User: The target is the Pseudomonas phosphohistidine phosphatase SixA.

Target sequence: MTLWLLRHGEAEPRSEGDEFRPLTDRGRTEVRRSAERLLGQRIDVIYASPYVRAQQTAELVRGVLGHKEPIVTLPWITPDDDVIKAIDLLDDLSGSNILLTTHNPFVSYLAGLLVHGNLQQPLSMATGSLATLEGEMRIAGAMELVELFHP

Starting binder: MKSAEEVLEAFKPKLTEAEAAQLERDKGDFAYAYENFFKEKPNGTVEELLDKLLFEFPVVAGRREALRAVLEEAAQ

The predicted pose of the binder on its target:
């Protein structure tokens, strides 16, 4: 099974709250470049954090890919969420080949946990970065990092 | 304290071109983290802000002393 981890594109520095900060024009360009790396791939479900910038990122990907199903919101993949708790839920998500659209530091530590089985080796992800993980199960130390793309 | 924009401009000359370009792409997240640190932690220190920023922006994790100098200047 394949798991794609996508950090949202560049976002505006200010808004009425962190959760409402939208993507910049450059952020949208970053995301479209990363989405193009997914062309031709079978993605069963696109998941995203409830934060505006993650939702916008996921919708841009959905648009580039022509993905017909709506984005599925996960409230436990926000920037400050505990990756240890999140990983307990991850393997039970619907779909064999899925995309998670989320944030640093969460995405960096989740990727490291899935690949290395510990929290001492986070994966360095920039805005719009797309990590491709493969494995039999979405559990700690059970996945291989196949590619890391920086737009 | 100085603005996030002033901190970024003071910090970028201390970075390689690649590091500065990546940090510029992260400037929205950087500005949010910098500007809201003391709102979230009123008794927070410059050292704690430094730790937070190096953790959240791995591209500059190797630049602790440079960022410390910039943050200490910004706090004057």
């Amino acid at each position: 099974m394949t798991l794609w981890l996508l950090r949202h594109g560049e976002a505006e520095p200010r808004s009425e709250g962190d959760e409402f900060r939208p993507l910049t024009d450059r952020g949208r360009t970053e995301v479209r470049r990363s989405a193009e790396r997914l062309l031709g791939q079978r993605i069963d479900v696109i998941y995203a954090s409830p934060y505006v910038r993650a939702q916008q990122t996921a919708e841009l990907v959905r648009g580039v890919l022509g993905h017909k199903e709506p984005i599925v919101t996960l409230p436990w993949i926000t920037p400050d969420d505990d990756v240890i708790k999140a990983i307990d839920l991850l393997d039970d998500l619907s779909g064999s080949n899925i995309l998670l659209t989320t944030h640093n530091p969460f995405v960096s530590y989740l990727a490291g946990l899935l690949v290395h089985g510990n929290l001492q080796q986070p994966l360095s992800m920039a805005t719009g970065s797309l990590a491709t993980l493969e494995g039999e199960m979405r559990i700690a130390g059970a996945m291989e990092l196949v590619e890391l793309f920086h737009p | 304290m100085k603005s996030a924009e002033e901190v970024l401009e003071a910090f970028k000359p201390k970075l390689t071109e690649a590091e500065a370009a990546q940090l510029e792409r992260d400037k929205g997240d950087f500005a949010y983290a910098y500007e809201n640190f003391f709102k979230e932690k009123p008794n927070g220190t410059v050292e704690e802000l430094l730790d937070k920023l190096l953790f959240e922006f791995p591209v500059v994790a190797g630049r602790r002393e440079a960022l410390r100098a910039v943050l200490e200047e910004a706090a004057q």

All structures and changes in binding here are predictions, not measurements.

For the first trial, say whether the binder mutation E5→Q raises predicted binding.

Model: It doesn't; predicted binding is flat. E5, in the binder's first helix, forms a salt bridge with target R14, while neutral glutamine makes no lasting contact. The bridge seems dispensable here, and the starting binder remains the parent sequence.

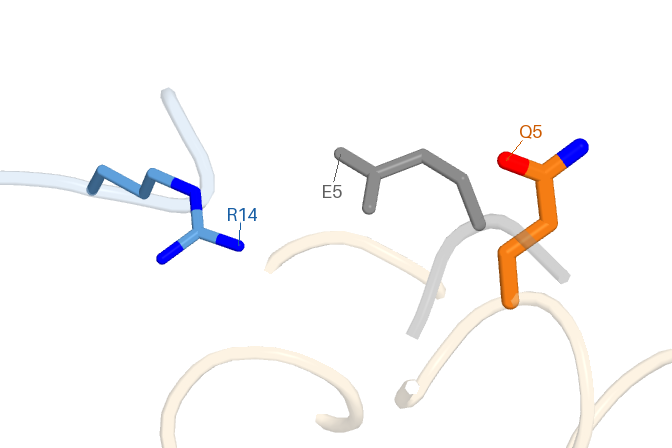
E5→Q near target R14, with the old side chain gray, the new one orange and target residues blue. Each close-up shows one of several predicted models, with close polar atoms joined by dashes; a bond that most other predictions lack is treated as absent in the text.

User: Evaluate E5→W: better binder, worse binder, or equivalent?

Model: Equivalent, as modelled. The tryptophan cannot be placed reliably, so contacts don't explain why it is tolerated.

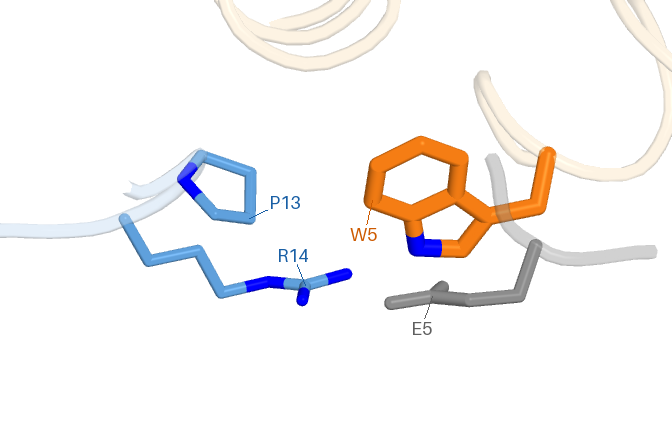
E5→W with target P13 and R14.

User: Explain what Q22→M does to binding.

Model: It leaves predicted binding about unchanged. In the binder's second helix, Q22 rests against target A126. Methionine extends that contact to S124 and M125 without evident benefit.

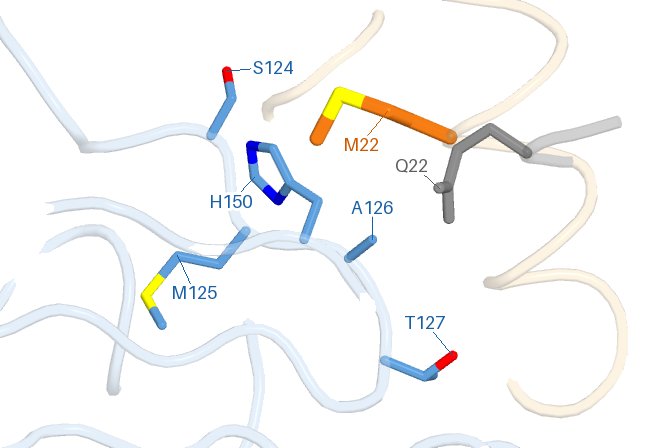
Q22→M with target S124, M125 and A126.

User: Does E35→D raise binding?

Model: It doesn't; computed binding is level. Either acid at this second-helix position pairs with target R14, which suggests that charge matters more than length.

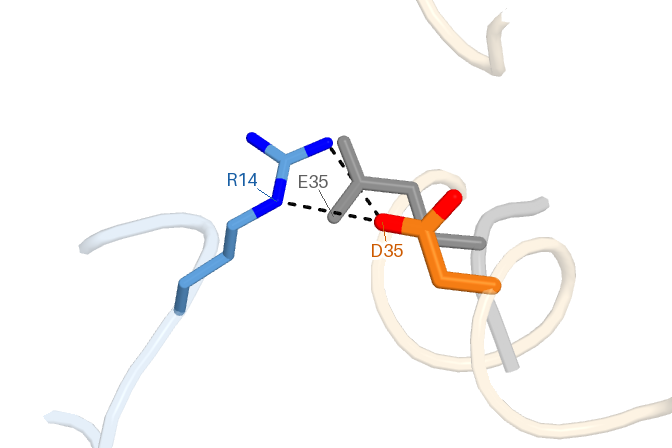
E35→D with target R14.

User: Is Q22→E better, worse, or equivalent?

Model: Equivalent, by prediction. Glutamate lies against target A126 as glutamine does. A like-charge approach between binder K27 and target R26 disappears, with no apparent gain.

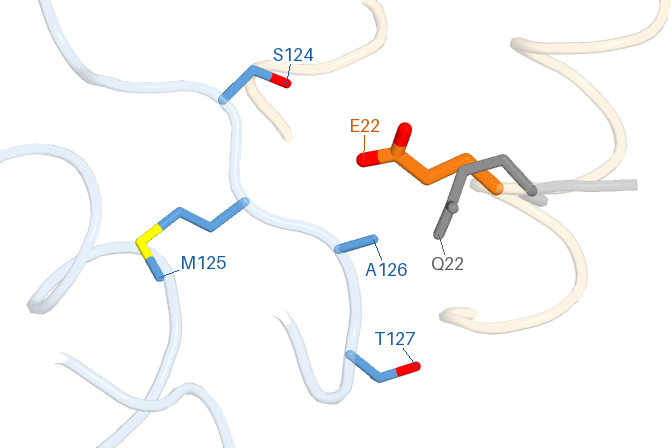
Q22→E with target S124 through T127.

User: What does F55→R do to binding?

Model: It greatly enhances predicted binding, and joins the parent sequence. In the binder's third helix, arginine lies against target P105 and Y109, as phenylalanine does. Neighboring binder E56 now also settles against target N104 and hydrogen-bonds to it through its own backbone. Arginine's long, flexible chain may preserve the packing while letting its neighbor engage.

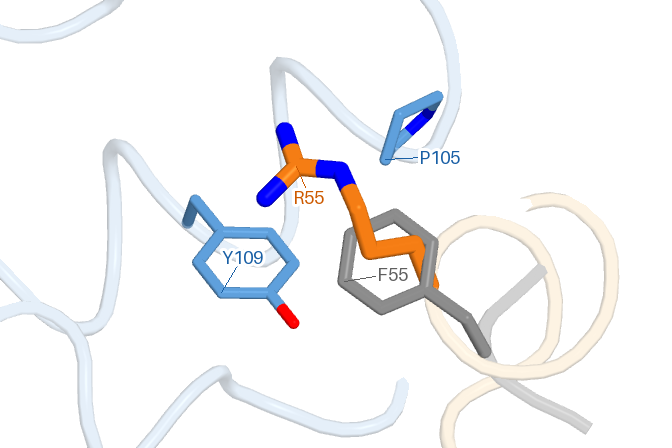
F55→R with target P105 and Y109.

User: Say whether Y32→H raises binding over this new parent sequence.

Model: It doesn't; it lowers predicted binding. Y32, in the second helix, packs against target G17, D18 and R21 and hydrogen-bonds to the D18 backbone. Histidine retains only the D18 and R21 packing, so its smaller ring probably fills the site less well. Binder E56 also loses its packing against target N104 and nears the like-charged D80.

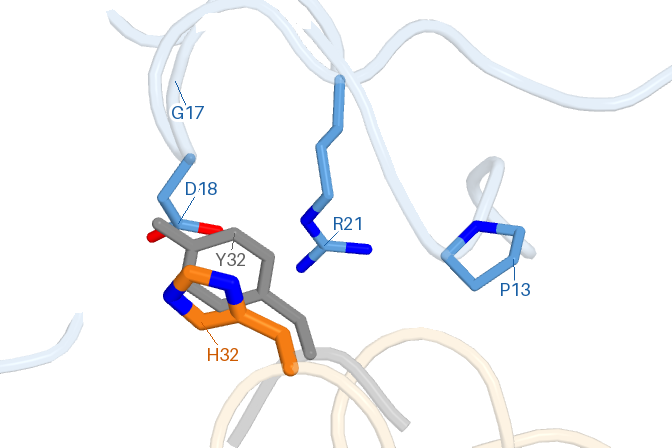
Y32→H with target G17, D18 and R21.

User: Evaluate K52→A: better, worse, or equivalent?

Model: Equivalent in the predictions. K52, in the third helix, only grazes target D80, and alanine has no stable contact. Binder Y32 also loses its hydrogen bond to target D18, suggesting that this bond is not essential.

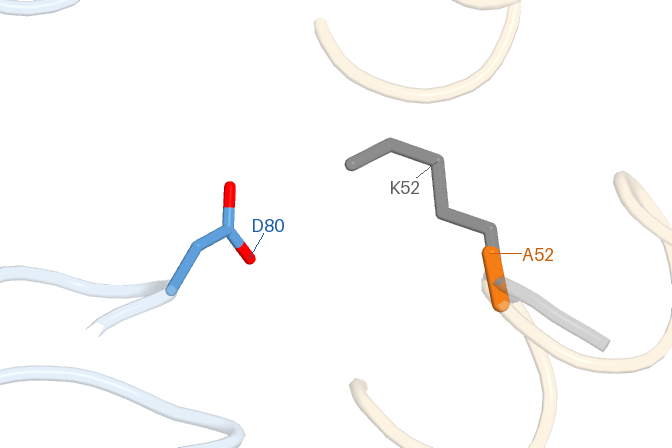
K52→A with target D80.

User: Explain what R55→I does to binding.

Model: It impairs modelled binding. Isoleucine still meets target P105 and Y109, but binder E56 stops packing against target N104. Hydrophobic contact alone apparently doesn't reproduce what arginine offers.

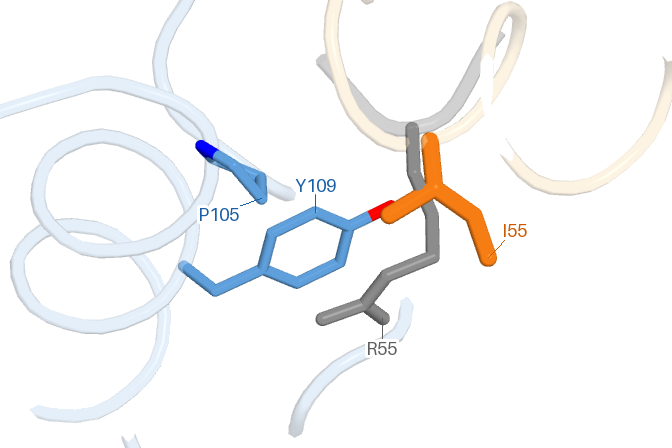
R55→I with target P105 and Y109.

User: Does D29→S raise binding?

Model: No, it is predicted to lower it. D29, in the second helix, forms salt bridges with target R7 and R21. Serine merely brushes those arginines and H8, probably leaving this positive patch short of a countercharge.

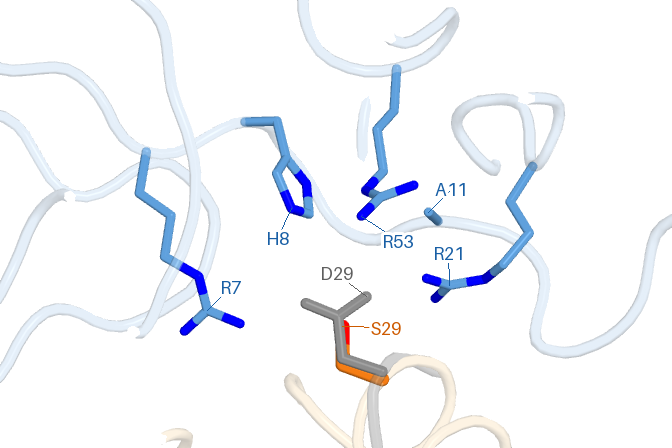
D29→S with target R7, H8 and R21.

User: Is Y32→K a better binder, a worse one, or equivalent?

Model: A far worse binder, by prediction. Lysine's placement is uncertain, so any explanation is tentative. It removes the ring that covers target G17, D18 and R21, and may bring positive charge too near R21.

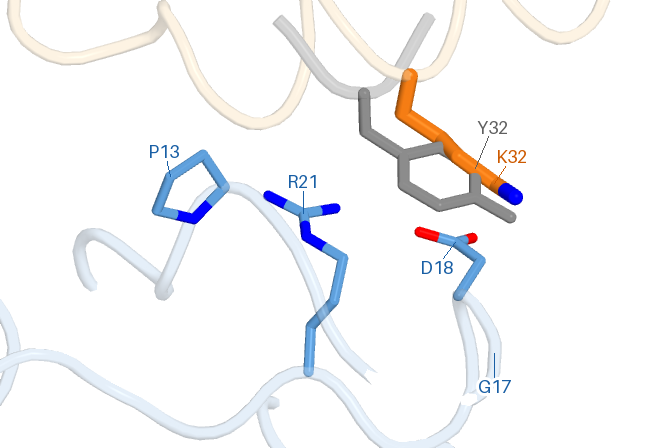
Y32→K with target G17, D18 and R21.

User: How does E35→F affect binding?

Model: It severely impairs predicted binding. The salt bridge to target R14 vanishes, and phenylalanine finds no stable partner. Binder E56 also leaves target N104 and approaches D80. New contacts, from binder Q22 to the target M125 backbone and binder P58 to target S108, evidently don't compensate. Since aspartate is tolerated, position 35 seems to need an acid.

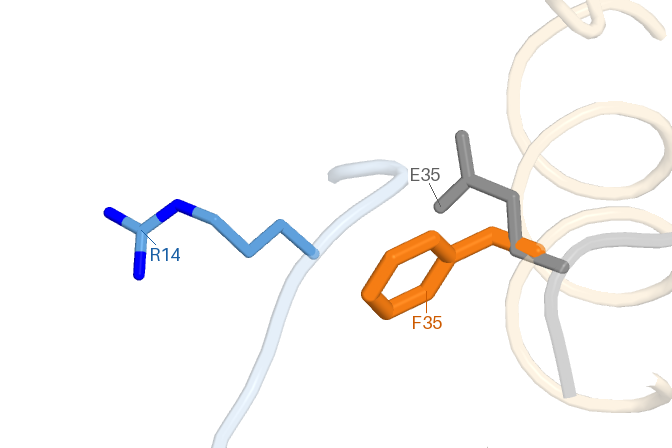
E35→F with target R14.

User: Say whether E5→W raises binding now that the parent sequence carries R55.

Model: It doesn't; computed binding falls. Tryptophan gives up the salt bridge to target R14 and holds no contact of its own. The same mutation is neutral in the starting binder, and the contacts don't explain the difference.

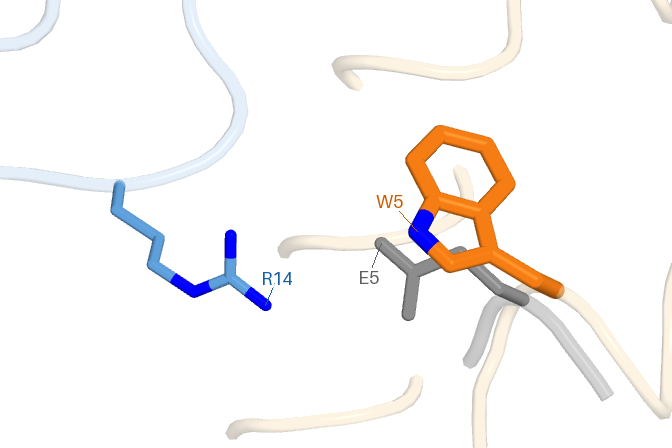
E5→W with target R14.

User: Evaluate R25→N: better, worse, or equivalent?

Model: Worse, as modelled. R25, in the second helix, pairs with target E30, hydrogen-bonds to the T127 backbone and leans on R26 despite their shared charge. Asparagine makes only a hydrogen bond to target R26. Losing arginine's reach and contacts probably outweighs any relief from repulsion.

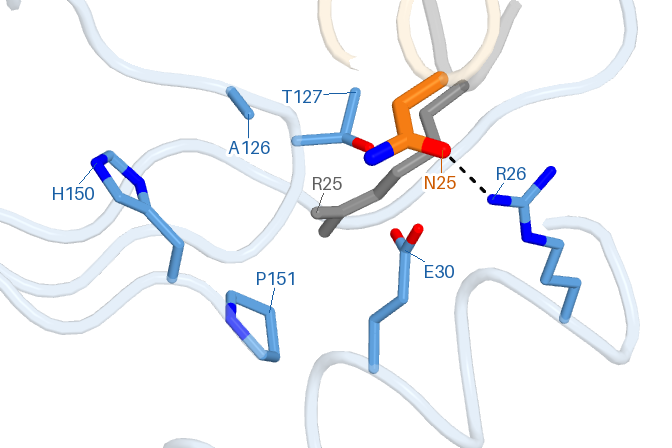
R25→N with target R26, E30 and T127.

User: Explain what Q22→N does to binding.

Model: It sharply weakens predicted binding. The shorter amide scarcely reaches target A126. Binder E56 also loses its hold on target N104 and nears D80, although the backbone of binder R25 gains a hydrogen bond to target T127. With methionine and glutamate both tolerated earlier, length looks more important here than polarity.

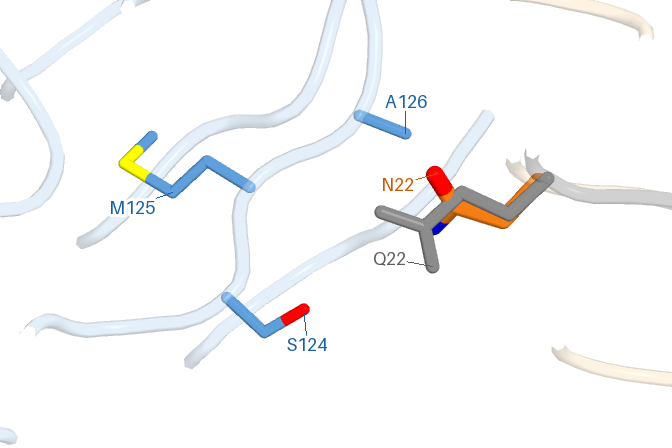
Q22→N with target S124, M125 and A126.

User: Does E56→R raise binding?

Model: It doesn't; expected binding drops. At this third-helix position, arginine gains a salt bridge with target D80 and stays against P105, but loses the packing and backbone hydrogen bond with N104. Binder R25 and P58 pick up contacts with target P151 and P122, respectively. Engaging N104 appears to be worth more than these gains.

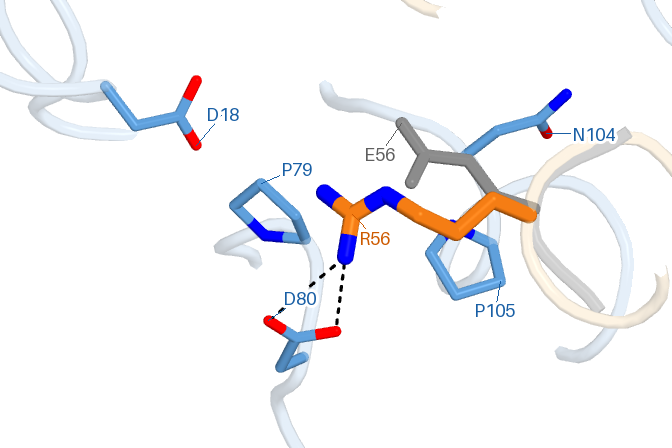
E56→R with target D80, N104 and P105.

User: Is G28→S better, worse, or equivalent?

Model: Better, by prediction, and it joins the parent sequence. G28, in the second helix, only skims target A11, E12, P13 and R21. Serine packs against target E10 and hydrogen-bonds to the A11 backbone. Its small polar side chain plausibly fills a gap beside this loop.

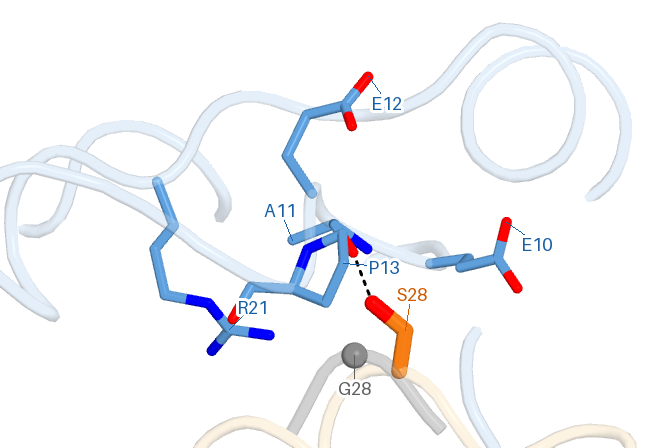
G28→S with target E10 through P13 and R21.

User: What does R55→F do to binding with S28 in place?

Model: It greatly impairs predicted binding. Arginine sits against target P105 and Y109, whereas the restored phenylalanine has no reliable position. The structural cause is thus unclear, but the preference for arginine holds with or without S28.

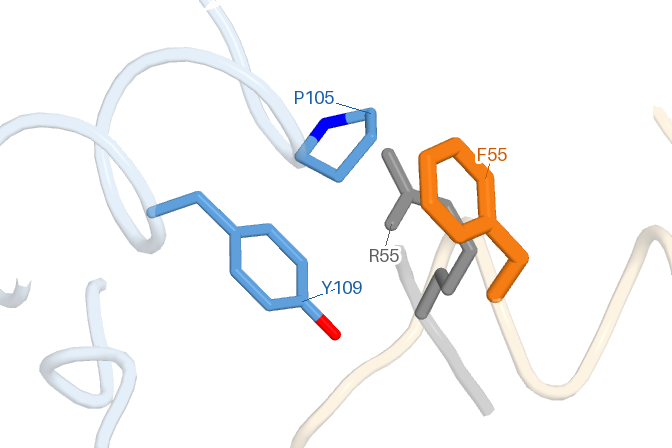
R55→F with target P105 and Y109.

User: Say whether E56→N raises binding.

Model: It doesn't; predicted binding is flat, so the parent sequence stays. Asparagine loses the packing against target N104 but keeps the backbone hydrogen bond, which may be the more important contact. Binder R25 loses both its salt bridge to target E30 and its like-charge approach to R26, changes that could offset each other.

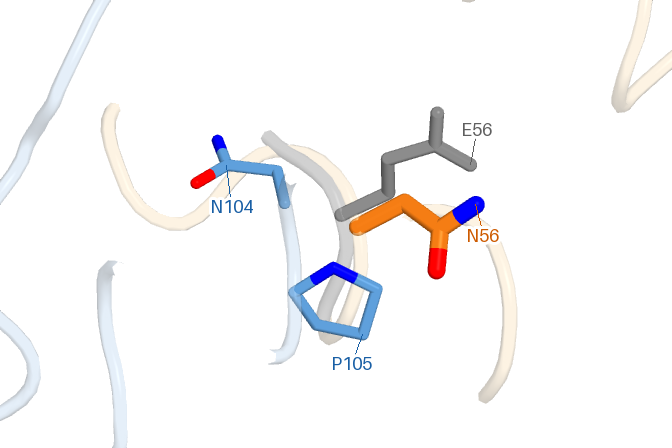
E56→N with target N104 and P105.

User: Which design is best overall, and what does this target want from a binder?

Model: The best carries G28→S/F55→R. It is predicted to bind far better than the starting binder, with a confidently modelled interface.

Final sequence: MKSAEEVLEAFKPKLTEAEAAQLERDKSDFAYAYENFFKEKPNGTVEELLDKLLREFPVVAGRREALRAVLEEAAQ

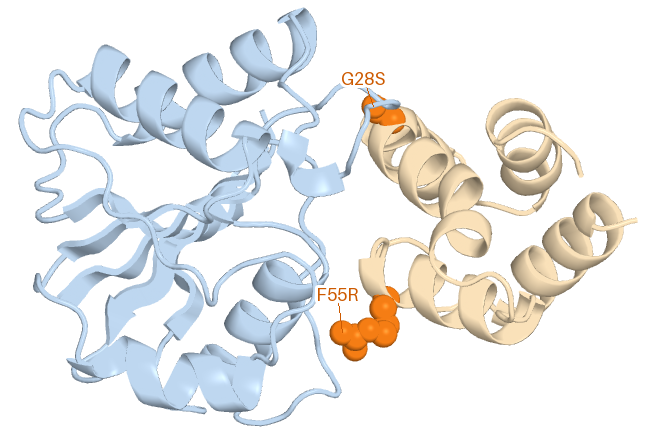
The final complex, with the target pale blue, the binder pale orange and the side chains from G28→S/F55→R as orange spheres.

The predictions favor a second helix that presents acids to the target's arginines: binder D26 to R7, D29 to R7 and R21, and either glutamate or aspartate at 35 to R14. D26 is never mutated, so its role rests on the structure alone. The same helix does best with serine at 28 to bond to the target A11 backbone, tyrosine at 32 to cover target P13, D18 and R21, and arginine at 25 to reach target E30 and nearby backbone. Position 22 appears to need a side chain as long as glutamine to meet target A126.

On the third helix, they favor arginine at 55 against target P105 and Y109, the source of the largest gain. Beside it, glutamate or asparagine at 56 keeps the backbone hydrogen bond to target N104.

They disfavor removing the acids at binder positions 29 and 35, shortening 22 or 25 to asparagine, histidine or lysine at 32, phenylalanine or isoleucine at 55, and arginine at 56. Tryptophan at 5 is neutral in one parent sequence and costly in another, so a mutation that looks harmless is worth rechecking once the rest of the binder changes.